The target was beta-alanyl-CoA:ammonia lyase from Clostridium.

Target sequence: MRETAVLNKKISTEDFANDRGIINVTRQFDYWGDVETEIMILCFGDESLCLGYHNAEFYEDVYLGDYLEFKATLIKSGNTSRTIRLETYKIATPTWRINKGNVPKELMTYFEKPKLIAEATSILVVKKELQRGEQPDGIIRDPWREVKL

Starting minibinder: MKKRYNAYRVDTEGLDVSKLDVEDFKELAKKNFAEYSDDDEVFKLLEENLKKSGISVEKDEVTDDIFLLNRIDD

Modelled complex:
């Protein structure tokens, strides 16, 4: 079974693009963290730790105004760990970036299909006593956490 | 131009990071891990990765979060 979370985001001045209009890769790590939160809540609750982003590959720069999709997919479950595939897709870019004509500032050019521009693997960890709710296949929440004398 | 990294977020809550160097941030990352996990094999992986040379510290200008970046070259 596969569990997936997504966040669609238009890159704005809040992301502090540099003088070439490009955002720092740390912005992608932060947005990946946001989509992982949905999976953390479903699998662990909100007290899990992301150990990091392993083999994070960045294929293209991200520009101010780009419209992105950040995607997290649960691909493996252990007793106290979850392995997550992270992806960033570029869905659209401002038309004025690729067409110098008299184009409305808000007009977006959509790609024929979303373009994969970054990917990584992350591992989320949390002790059994902090896990809550129903877990992915083969995982049973530790009931002793709820019964203390 | 493809860029490839291992990256680790460091929780620096309450600390004055202006006096910290890369080795201090590595120790914080290990402390962060210990609060959430007892898994010795995963900790060993974290520890081995943090021993690699060329690890840089990146501060996110939006959130002030600290990341340890290890560029992976082939």
């Amino acid at each position: 079974m596969r569990e997936t979370a997504v966040l669609n985001k238009k890159i704005s001045t809040e992301d502090f693009a540099n003088d070439r209009g490009i955002i720092n890769v740390t912005r992608q790590f932060d947005y990946w963290g946001d989509v992982e939160t949905e999976i953390m809540i479903l699998c662990f609750g909100d007290e899990s730790l992301c150990l990091g982003y392993h083999n994070a590959e960045f294929y293209e720069d991200v520009y101010l105004g780009d419209y992105l999709e950040f995607k997290a997919t649960l691909i493996k479950s252990g007793n106290t760990s979850r392995t997550i595939r992270l992806e960033t897709y570029k869905i659209a870019t401002p038309t004025w970036r690729i067409n110098k004509g008299n184009v409305p500032k808000e007009l977006m050019t959509y790609f024929e299909k979303p373009k994969l521009i970054a990917e990584a693997t992350s591992i989320l960890v949390v002790k059994k006593e902090l896990q809550r709710g129903e877990q992915p296949d083969g995982i049973i929440r530790d009931p002793w956490r709820e019964v203390k004398l | 131009m493809k860029k490839r990294y291992n990256a680790y977020r460091v929780d620096t809550e309450g600390l004055d990071v202006s006096k910290l160097d890369v080795e201090d941030f590595k120790e914080l990352a290990k402390k962060n891990f210990a609060e959430y996990s007892d898994d010795d094999e995963v900790f060993k992986l974290l520890e081995e990765n943090l021993k690699k040379s060329g690890i840089s510290v990146e501060k996110d200008e939006v959130t002030d979060d600290i990341f340890l970046l290890n560029r992976i070259d082939d």

All structures and outcomes here were computed rather than measured, and may not reflect real binding.

## Step 1: N6D/A7K/Y36W

Binder N6, A7 and Y36 had hydrogen-bonded to the target backbone, with A7 against target F29 and Y53, and Y36 against target L49. In the prediction, N6D/A7K/Y36W seemed to hurt badly. The binder could not be placed reliably. Lysine may have crowded the aromatic site, though no swap was isolated.

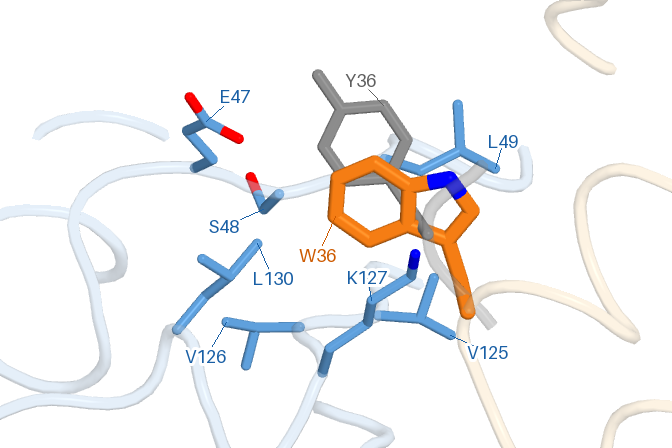
Y36W, with the old side chain gray, the new one orange, and target residues including L49, V125 and K127 blue. These views use one predicted model apiece and draw its polar contacts as dashes; a bond that most other predictions lack is treated as absent in the text.

## Step 2: Y5H/A7N/D65K

Binder Y5 had touched target F58, A7 had met target F29 and Y53, and D65 had sat near target D30. My read on Y5H/A7N/D65K was a large predicted loss in affinity. No dependable complex emerged. Burying a polar group at position 7 perhaps outweighed any relief of charge repulsion.

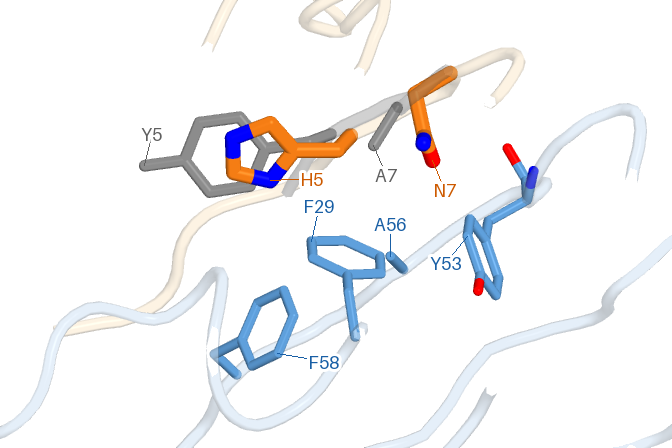
Y5H and A7N with target F29, Y53, A56 and F58.

## Step 3: E61S/L69T

Binder E61 had grazed target F16, and L69 had rested against target F29. In silico, the E61S/L69T variant's affinity fell far below the starting design's. Its placement was uncertain, possibly because the shorter, more polar threonine covered the aromatic ring poorly.

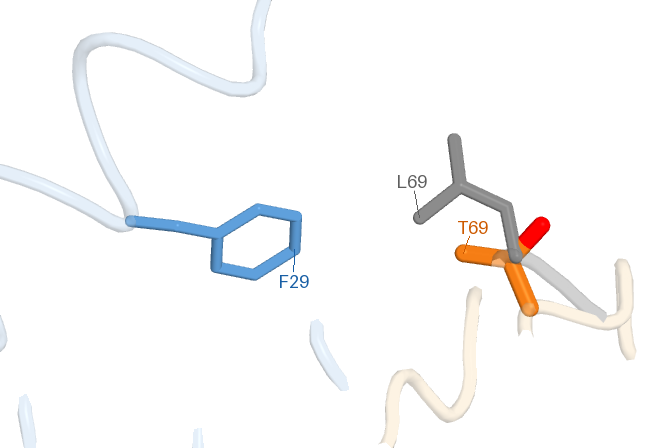
L69T with target F29.

## Step 4: K2W/R4N/A7N

Binder K2 and R4 had formed salt bridges with target E57, while A7 had adjoined target F29 and Y53. K2W/R4N/A7N was predicted to impair binding severely. No convincing arrangement was found; the lost charges or the asparagine at position 7 could have been responsible.

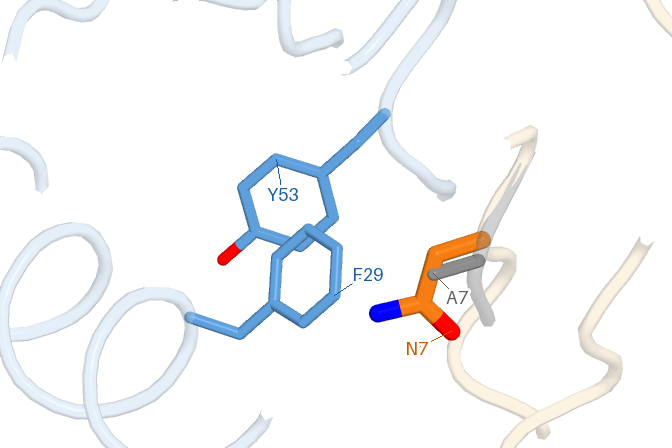
A7N with target F29 and Y53.

## Step 5: K2R/V42A

Binder K2 had contacted target E57 and Y59, and V42, on the second helix, had touched target L51. As modelled, K2R/V42A seemed to help, and it became the working design. R2 kept the tyrosine contact but lost the salt bridge, A42 had no consistent partner, and binder D65 settled against target D30. These contacts did not explain the gain.

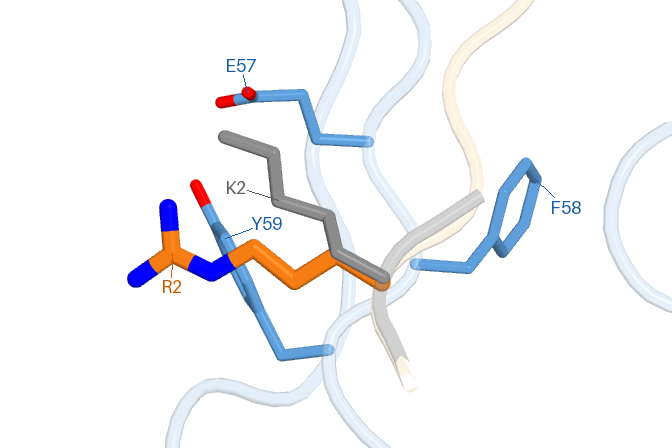
K2R with target E57, F58 and Y59.

## Step 6: R2K/A7Q

Binder R2 had lain against target Y59, and A7 against target F29 and Y53. I read R2K/A7Q as a probable loss in computed affinity. K2 regained its salt bridge and Q7 kept alanine's contacts, but binder R9 lost its bonds to target D30 and Y53. Glutamine's bulk may have displaced it.

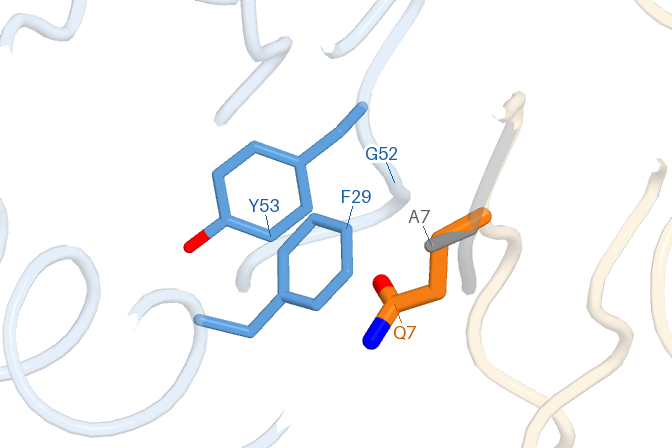
A7Q with target F29, G52 and Y53.

## Step 7: Y5F/F67I

Binder Y5 had touched target V25 and F58, while F67, on the third strand, had covered target T26, F29 and D30. In silico, affinity dropped sharply with Y5F/F67I. F5 lost target V25, I67 reached only target T26, and binder D60 lost its hydrogen bonds to that helix. Isoleucine likely could not replace the broad ring.

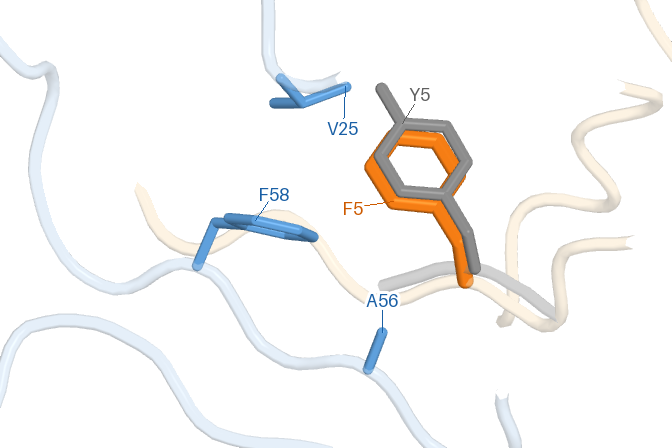
Y5F with target V25, A56 and F58.

## Step 8: R2K/N6D/A29H

Binder R2 had touched target Y59, N6 had bonded to the backbone of target N55, and A29, on the first helix, had lacked a regular partner. R2K/N6D/A29H was predicted to improve binding greatly and became the working design, retaining V42A.

K2 recovered its salt bridge to target E57, D6 added a hydrogen bond to target H54, and H29 reached target L51 and bonded to its backbone. Binder E35 also engaged target T80, V125 and K127. The new bonds plausibly secured the binder along the target strand, though credit could not be divided.

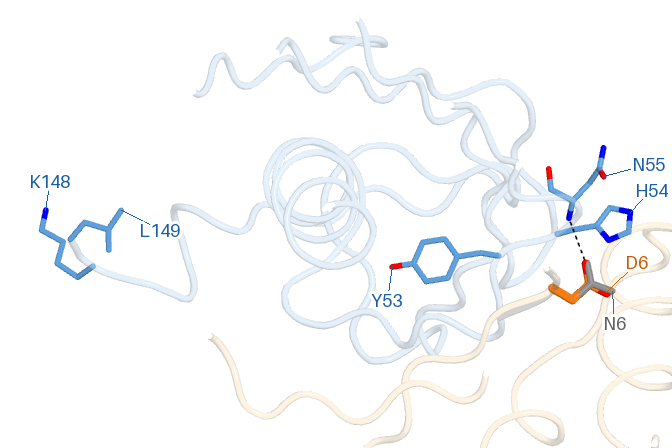
N6D with target Y53, H54 and N55.

## Step 9: K3R/D38E

Binder K3 had paired backbones with target F58, and D38 had hydrogen-bonded to target N79, T80 and S81. In the model, K3R/D38E seemed to hurt considerably. R3 gained a salt bridge to target D61, but E38 lost hold of the target loop. Glutamate was probably too long for that site.

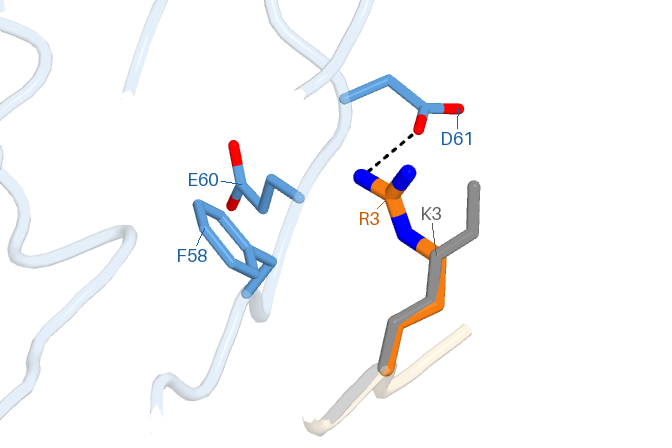
K3R with target F58, E60 and D61.

## Step 10: R4K/E35D

Binder R4 had hydrogen-bonded to target N55, and E35 had formed a salt bridge with target K127. My read on R4K/E35D was a loss in predicted affinity. Both interactions disappeared, and binder Y36 left target L51, S81 and I123. Keeping the charges apparently did not compensate for shorter reach.

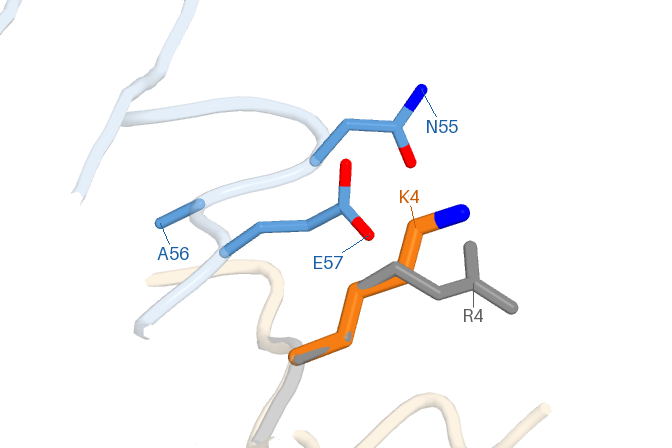
R4K with target N55, A56 and E57.

## Step 11: K3D/F67S

Binder K3 had paired with target F58, and F67 had covered target T26, F29 and D30. The computed affinity of K3D/F67S fell far below the working design's. No trustworthy complex resulted. Serine probably left hydrophobic surface uncovered, and aspartate may have repelled target D61.

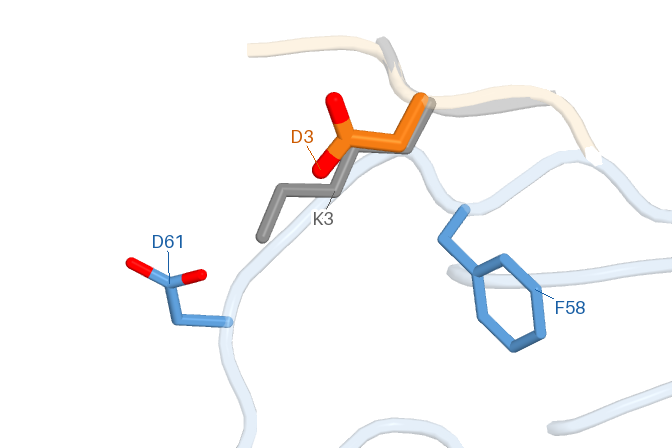
K3D with target F58 and D61.

## Step 12: H29Y/E61N

Binder H29 had bonded to the backbone of target L51, and E61 had touched target F16. H29Y/E61N was expected to weaken binding substantially. Both replacements kept those contacts, leaving no clear local explanation, although binder E35 lost target T80 and V125.

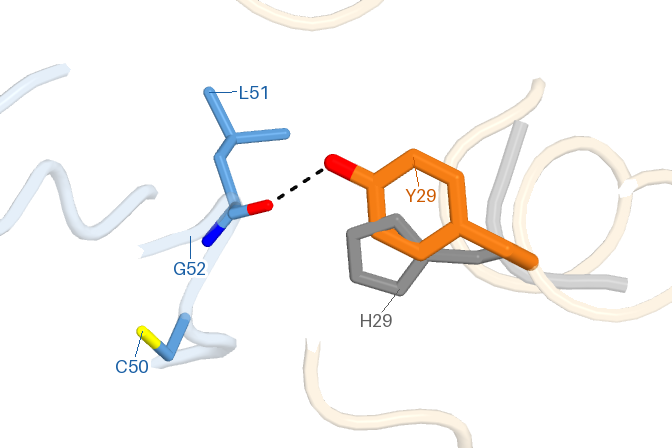
H29Y with target C50, L51 and G52.

## Step 13: R4Y/R9Y

Binder R4 had contacted target N55 and E57, while R9 had bonded to target F29, D30 and Y53. In the prediction, R4Y/R9Y seemed very harmful. Y9 only brushed the target, and binder K2 replaced K3 opposite target F58. The first strand had apparently slipped out of register without its arginines.

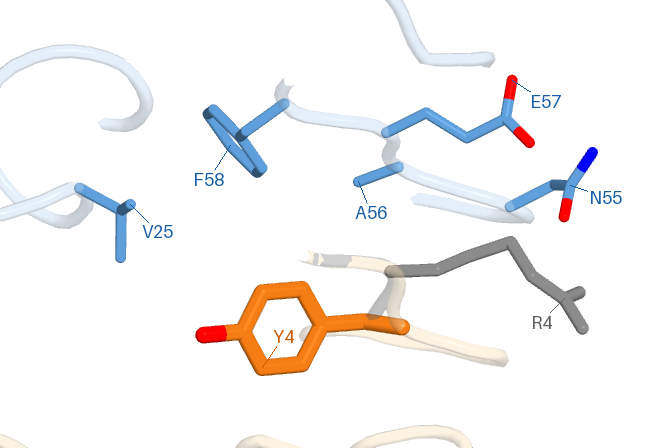
R4Y with target N55, A56, E57 and F58.

## Step 14: N32L/L69D

Binder N32 had touched target L49, and L69 had met target F29. I read N32L/L69D as a large loss in modelled affinity. The binding geometry was unresolved. As in step 3, a polar residue at position 69 probably suited the aromatic surface poorly.

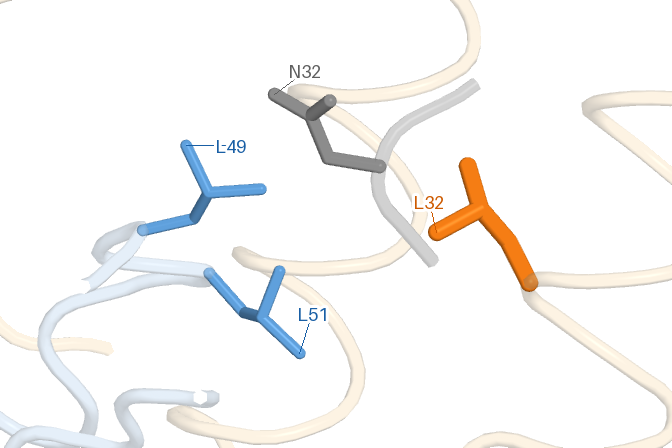
N32L, laid onto the earlier design's pose, with target L49 and L51.

## Step 15: R4K/D6N/D65N

Binder R4 and D6 had hydrogen-bonded to target N55 and H54, respectively, and D65 had sat near target D30. In silico, R4K/D6N/D65N lowered affinity relative to the working design. Both hydrogen bonds disappeared. N65 bonded to target D30, but binder R9 lost its salt bridge there, so easing the repulsion was perhaps insufficient compensation.

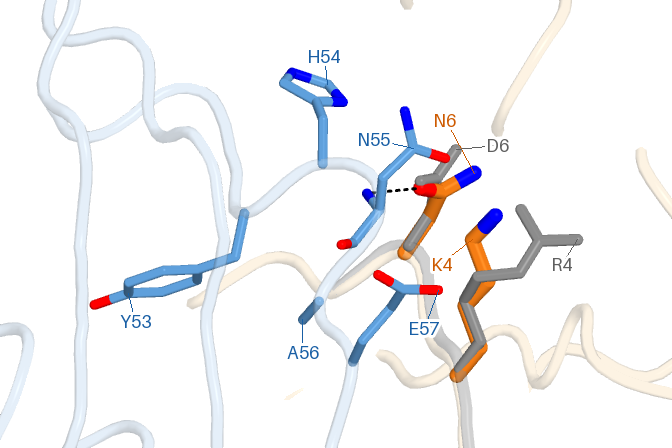
R4K and D6N with target H54, N55 and E57.

## Step 16: D6H/L45I/L69F

Binder D6 and L45 had contacted target H54, and L69 had touched target F29. D6H/L45I/L69F was predicted to impair binding markedly. F69 added contact with target T26, but H6 lost the hydrogen bond to target H54 and I45 drew away. A looser hold on that histidine may have contributed.

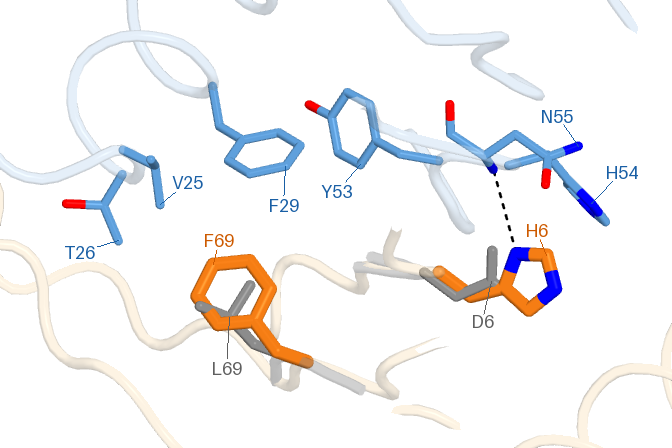
D6H and L69F with target T26, F29, H54 and N55.

## Final design

The best design came from step 8. It carried N6D/A29H/V42A and was predicted to bind far better than the start, with a confidently modelled interface.

Final sequence: MKKRYDAYRVDTEGLDVSKLDVEDFKELHKKNFAEYSDDDEAFKLLEENLKKSGISVEKDEVTDDIFLLNRIDD

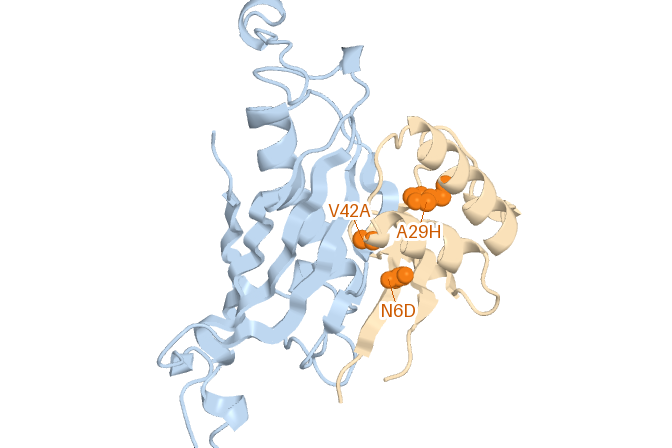
The final complex, with the target pale blue, the binder pale orange and side chains differing from the start as orange spheres.

## What the predictions favored

Swaps always came in groups, so these preferences were inferred. The predictions favored a binder strand paired along target Y53 to F58, with a small alanine at position 7 against target F29 and Y53. Binder R4, D6 and R9 supplied polar bonds to target N55, H54 and D30, respectively, and K2 complemented target E57.

Hydrophobic binder residues F67 and L69 covered target F29. Elsewhere, binder H29 bonded to the backbone of target L51, the small A42 fitted against target H54 and I123, the long acid E35 reached target K127, and the short acid D38 held target N79 to S81.

The predictions disfavored variants with larger polar residues at binder position 7, smaller ones at 67, polar ones at 69, or tyrosines replacing the strand's arginines. Even swaps that preserved charge accompanied losses at positions 4, 35 and 38, suggesting that side-chain length and shape mattered as well as charge.